User: The target is a DUF2096 domain-containing protein from the Asgard group: MIRALWLVTDMMWNYYAVWKALEELMGDLKERGIEIPADFLTKLKAVHGNINILKADPTYEDTMEQVEEQLNNLEGQLIYLAENSVSPEYADEWIAKIKEARESEPEIPRAKPFSPGVPRADYWIRLTIGDIIDRDELEKMTSEQGLSVKEEGPDTVVVHGERGRVKALVKEITLRTREKTKRT

The starting design is a 70-residue minibinder: SEKEEERELLFEQYLSFLDNVDSLLDQYEEGKISEEEFEEKKKYFKDLNEFFSYQFYKNFGLSIYFNFNF

Where does it sit?

Expert: Its two helices lie against the target helix spanning Arg163 to Thr181 and the target's N-terminal helix, while its short strand pairs with target Trp124 to Thr128. All structures and outcomes here are computed, and none is experimentally confirmed.

User: Binder Glu12, in the first helix, grazes target Arg178, and Phe60, in the second, rests on target Thr177 and Thr181. Does E12Y/F60Q strengthen the hold?

Expert: No, predicted binding gets far weaker, with no reliable placement of the binder. Losing the ring against the threonines or the acid near the arginine could be responsible.

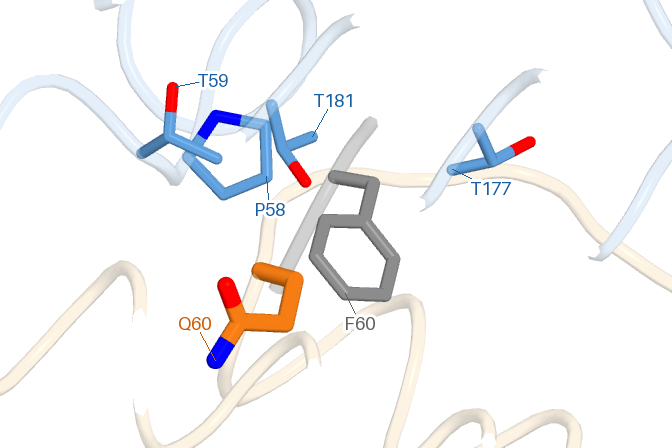
F60Q laid onto the parent's pose near target Thr177 and Thr181, with the old side chain gray, the new orange and target residues blue. Each close-up shows one of several predicted models, with close polar atoms joined by dashes; the description keeps to bonds found in a majority of the models.

User: In the binder's first helix, Gln13 touches target Leu5, while Leu9 and Ser16 lack steady partners. Which binds more tightly, L9E/Q13D/S16K or the parent sequence?

Expert: The variant is predicted to, and it becomes the parent. No new side chain makes a lasting contact, but the binder shifts and its Glu12 forms a salt bridge with target Arg178, so the benefit may be indirect.

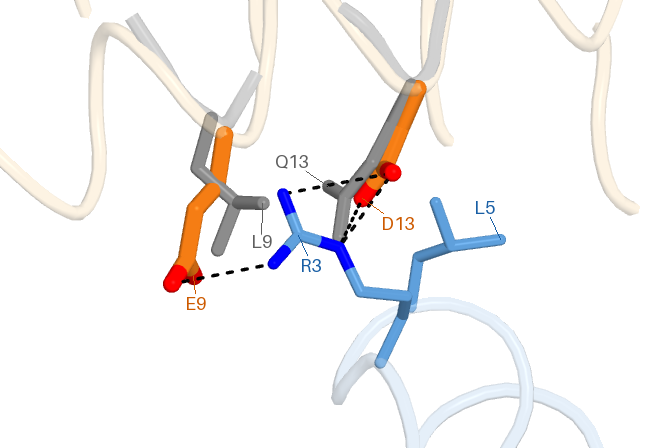
Q13D and L9E near target Arg3 and Leu5, with the old binder laid onto the new pose.

User: Binder Ser53, in the second helix, has no steady partner, and strand residue Phe66 meets target Val166 and Val170. Would binding be better or worse after S53I/F66L?

Expert: Far better, by prediction, and both changes carry forward. Ile53 brushes target Ile108, and Leu66 lightly touches target Tyr123, Trp124, Ile125 and Val170. Binder Ile64 moves from target Ile125 to Leu127, so the smaller leucine may let the strand settle differently.

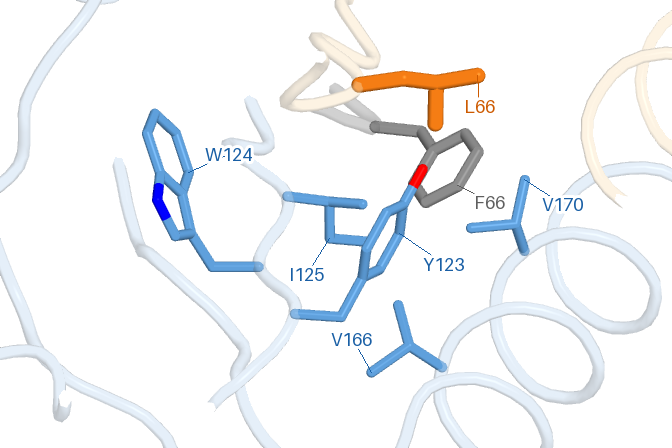
F66L among target Tyr123, Trp124, Ile125, Val166 and Val170.

User: Binder Glu8 and Glu29, at opposite ends of the first helix, pair with target Arg178 and Arg163. Does E8M/E29K improve binding?

Expert: No, it is expected to weaken greatly, and no dependable pose emerges. Removing both acids and putting lysine near an arginine probably spoils the charge match.

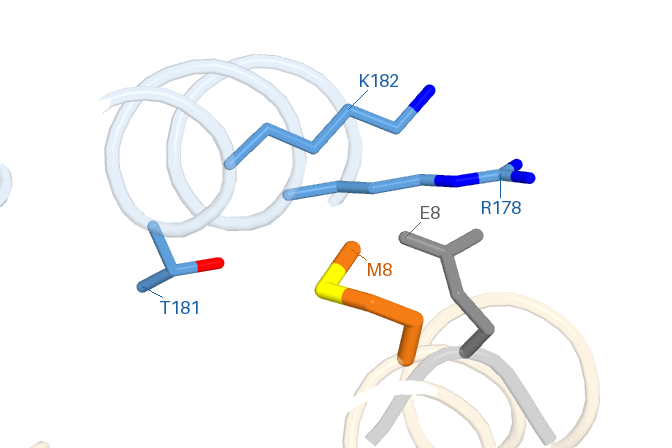
E8M laid onto the parent's pose near target Arg178, Thr181 and Lys182.

User: Binder Leu18 lies against target Val170 and Lys171, while Phe52 now has no steady partner. Compare L18V/F52L with the parent sequence: which binds more tightly?

Expert: The parent does, in the prediction. Val18 keeps Lys171 but loses Val170, perhaps being too short. Leu52 still has no partner, though it could affect the binder's own fold.

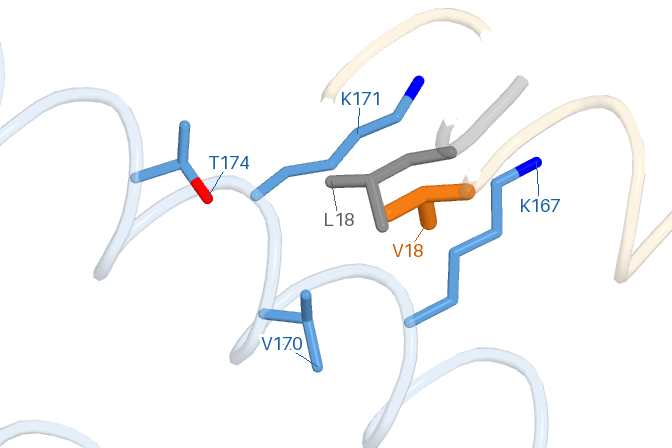
L18V beside target Val170 and Lys171.

User: Binder Phe56 touches target Thr174. On the binder's strand, Ser63 and Tyr65 make backbone hydrogen bonds with target Thr128 and Arg126, and Tyr65 also covers Ala111, Trp124 and Arg126. Better or worse after F56M/S63A/Y65M?

Expert: Far worse, as modelled. The backbone bonds survive, but the pose shifts, Met56 loses Thr174, and Met65 keeps only Arg126. Strand pairing seems insufficient without the aromatic packing.

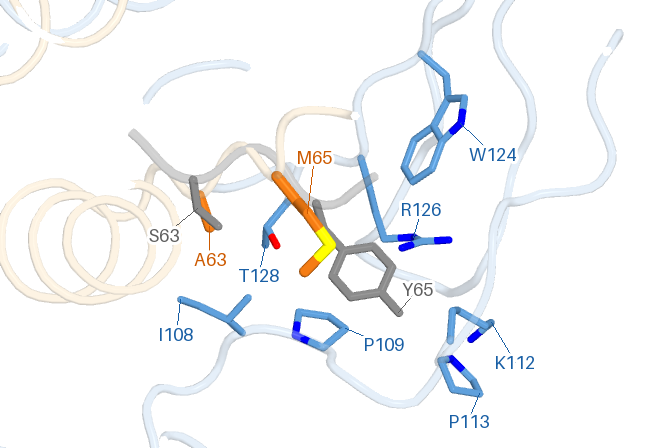
Y65M and S63A near target Trp124, Arg126 and Thr128.

User: Binder Asp13 has no steady partner, and Leu18 meets target Val170 and Lys171. Does D13Q/L18P tighten the grip?

Expert: No, computed binding gets weaker. Gln13 finds no partner, and Pro18 touches target Lys167 and Val170 in a shifted pose. Proline lacks a backbone NH and likely distorts the helix.

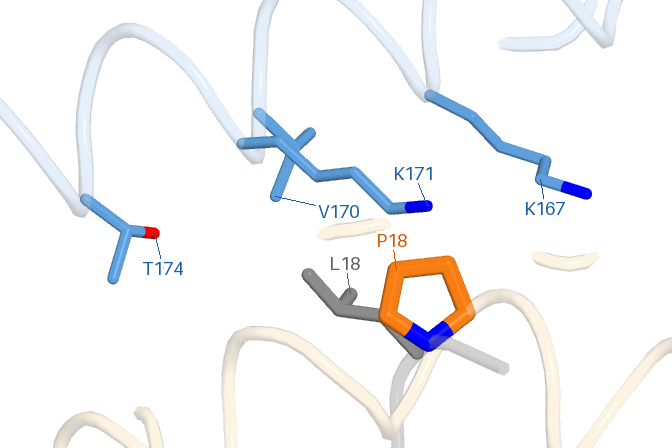
L18P near target Lys167, Val170 and Lys171.

User: Along from binder Leu18, Leu25 leans on target Arg163. Which binds more tightly, L18F/L25D or the parent sequence?

Expert: Neither; the predictions look equivalent, so the parent stays. Phe18 spans target Lys167, Val170 and Lys171, and Asp25 forms salt bridges with Arg163 and Lys167. Other losses may offset this, including binder Asp19's pairing with Lys167.

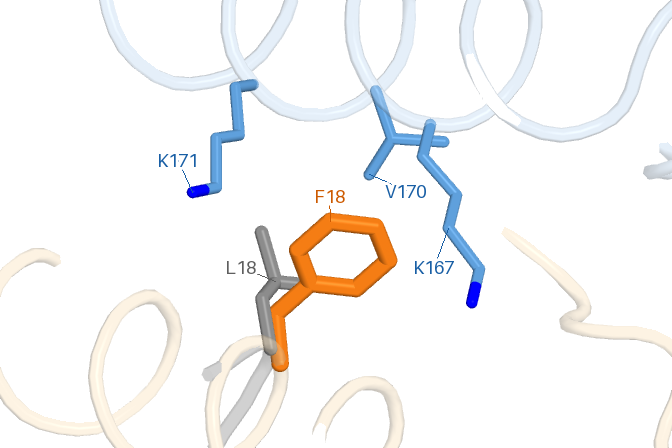
L18F by target Lys167, Val170 and Lys171, with the old binder laid onto the new pose.

User: Binder Glu12 now only grazes target Arg178, and Leu66 lightly touches target Tyr123 to Ile125 and Val170. Would E12Q/L66F bind better or worse?

Expert: Far worse, the prediction says. Gln12 still grazes Arg178, and Phe66 presses more firmly on Tyr123, Ile125 and Val170, so contacts don't explain the drop. It fits the earlier gain with Leu66, although losing Glu12's charge could also matter.

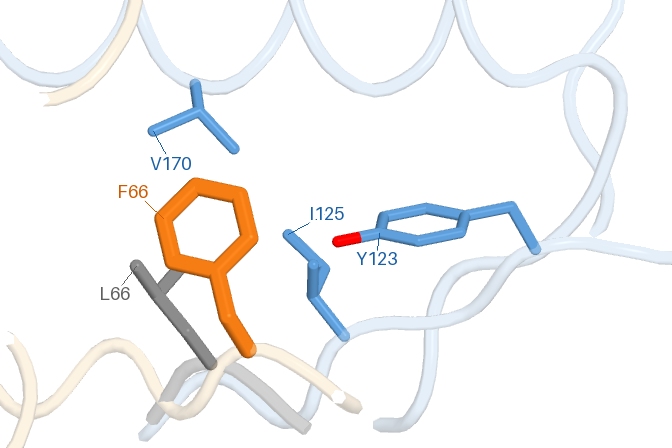
L66F against target Tyr123, Ile125 and Val170.

User: Binder Leu25, Leu48 and Phe56 touch target Arg163, Ile2 and Thr174, respectively. Does L25F/L48A/F56L strengthen binding?

Expert: No, it is predicted to weaken. The binder shifts, Phe25 adds target Tyr123, Ala48 moves to target Lys55 and Pro58, and Leu56 loses Thr174. As with Met56, giving up that ring may contribute.

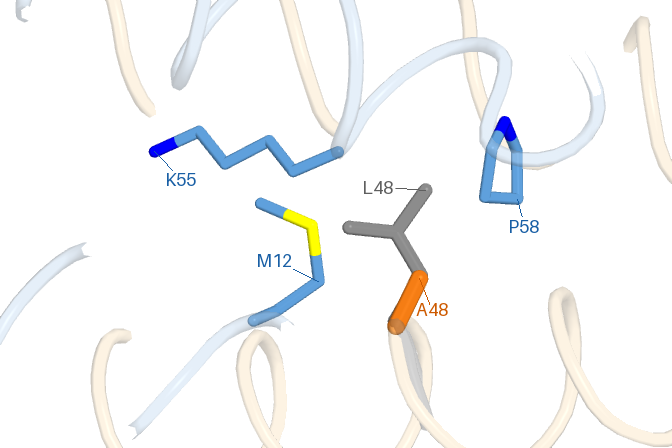
L48A near target Lys55 and Pro58, with the old binder laid onto the new pose.

User: In the binder's first helix, Glu6 has no steady partner and Tyr14 sits against target Val170 and Thr174. How does E6R/Y14F compare with the parent sequence?

Expert: The variant is expected to bind more tightly and becomes the parent. Arg6 forms a salt bridge with target Glu61, and Phe14 keeps Val170 and Thr174. Binder Gly61 also gains a backbone bond to target Gly130. The new charge pair may help, as may shedding a hydroxyl beside valine.

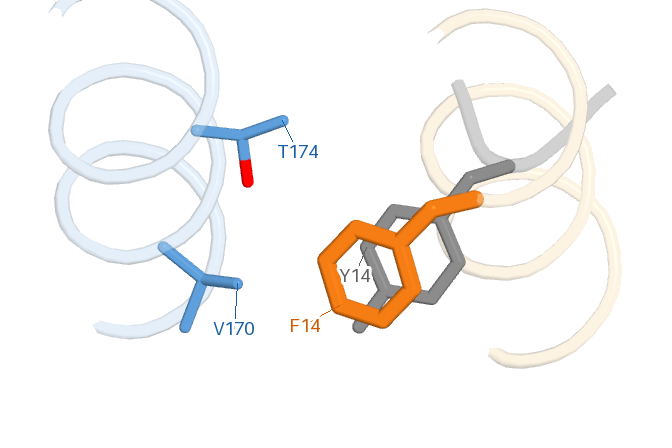
Y14F against target Val170 and Thr174.

User: In the binder's second helix, Asp47 now lacks a steady partner and Glu50 pairs with target Arg110. Better or worse after D47K/E50D?

Expert: Neither; modelled binding is similar, and the parent stays. Lys47 only skims target Leu5, and Asp50 keeps the salt bridge, so either acid seems adequate.

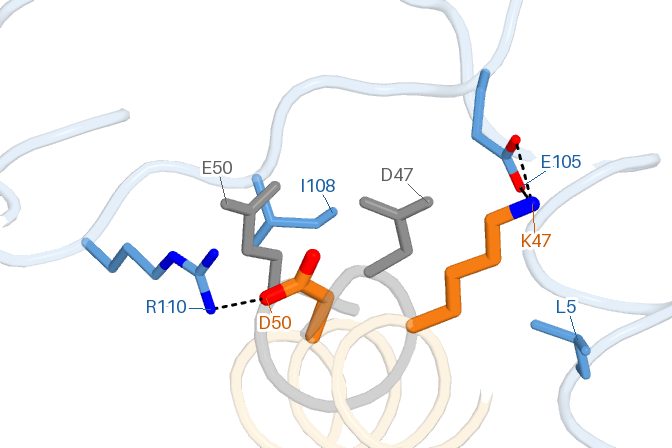
E50D and D47K near target Leu5 and Arg110.

User: Does L18I/D47K/E50D, which also replaces the leucine against target Val170 and Lys171, strengthen the hold?

Expert: No, predicted binding stays roughly where it was. Ile18 keeps both partners and adds target Lys167, Lys47 has none, and Asp50 retains Arg110. Isoleucine probably fills much the same space as leucine.

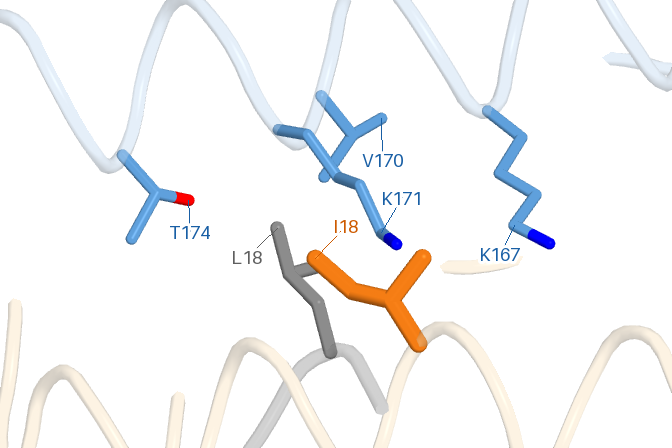
L18I near target Lys167, Val170 and Lys171.

User: Binder Glu9 now pairs with target Arg3, Phe14 meets target Val170 and Thr174, and Ser63 hydrogen-bonds to target Thr128. Which binds more tightly, E9K/F14H/S63T or the parent sequence?

Expert: The parent, by a large predicted margin. In a shifted pose, Lys9 loses Arg3, and His14 hydrogen-bonds to Thr174 but leaves Val170. Binder Phe11 and Phe56 lose Thr174, while Thr63 keeps Thr128. The reversed charge and the more polar ring are the likelier causes.

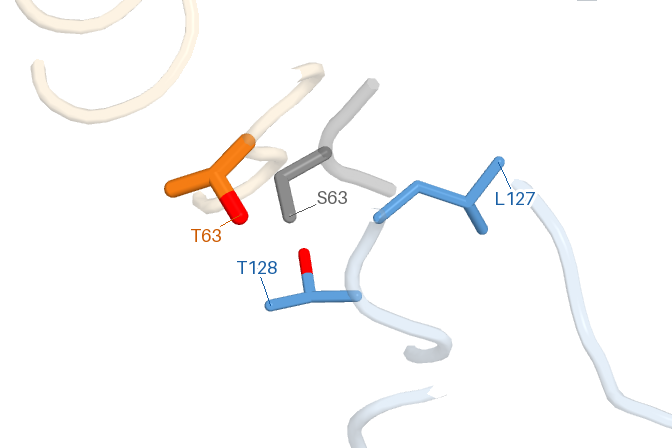
S63T beside target Leu127 and Thr128.

User: With binder Leu18 on target Val170 and Lys171, and Glu50 on target Arg110, would L18I/E50D bind better or worse?

Expert: Neither; it should be similar, by prediction. Ile18 again adds target Lys167. Asp50 holds Arg110 while lying near target Glu105, a like charge with no evident cost.

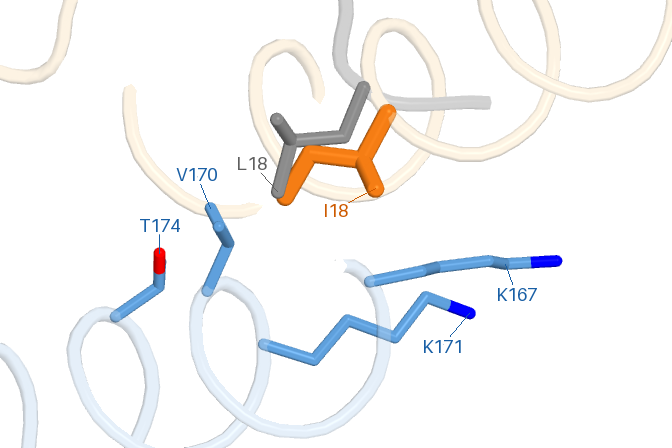
L18I beside target Lys167, Val170 and Lys171.

User: Does L18I/D47K, changing that same leucine and the unpartnered binder Asp47, improve the hold?

Expert: No, computed binding hardly moves. Ile18 touches target Lys167, Val170 and Lys171, and Lys47 just brushes target Met12, probably too lightly to matter.

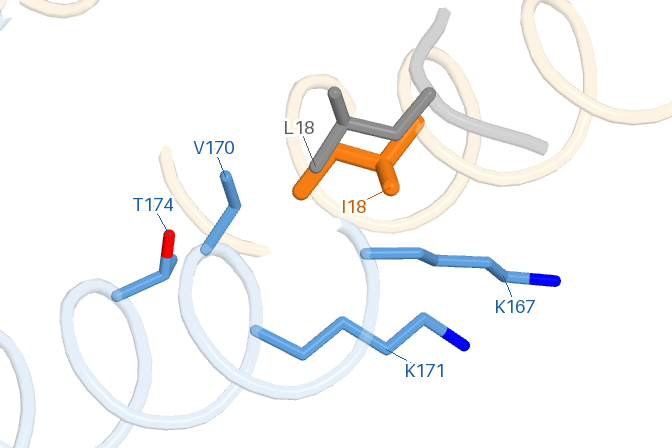
L18I with target Lys167, Val170, Lys171 and Thr174.

User: Which design is best overall?

Expert: The one carrying E6R/L9E/Q13D/Y14F/S16K/S53I/F66L, predicted to bind far better than the start, with a confidently modelled interface: SEKEERREELFEDFLKFLDNVDSLLDQYEEGKISEEEFEEKKKYFKDLNEFFIYQFYKNFGLSIYLNFNF

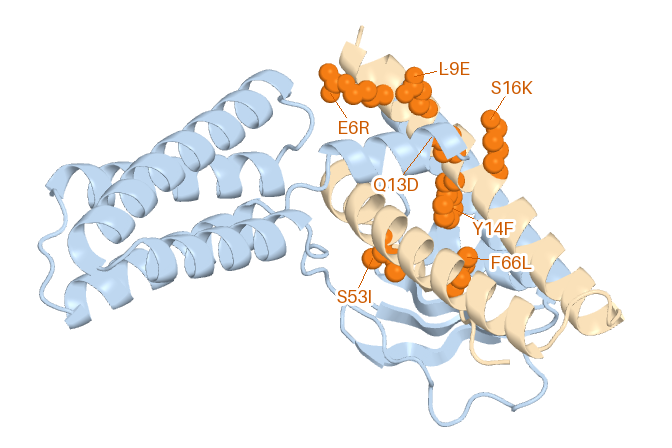
The final complex, with the target pale blue, the binder pale orange and side chains differing from the start as orange spheres.

User: What does this target want from a binder?

Expert: Every design combines changes, so individual preferences are inferences. The predictions favor binder acids at 8, 9, 19, 22, 26 and 29, facing target Arg178, Arg3, Lys171, Lys167 and Arg163. Either acid at binder position 50 suits target Arg110, and Arg6 complements target Glu61.

They also favor binder phenylalanines at 11, 14, 56 and 60 along the target helix from Val170 to Thr181, with leucine or isoleucine at 18. The binder's strand should pair with target Trp124 to Thr128, with Tyr65 over Trp124 and leucine at 66.

They argue against removing or reversing the first helix's paired acids, replacing those rings with smaller or more polar side chains, putting valine or proline at 18, and restoring phenylalanine at 66.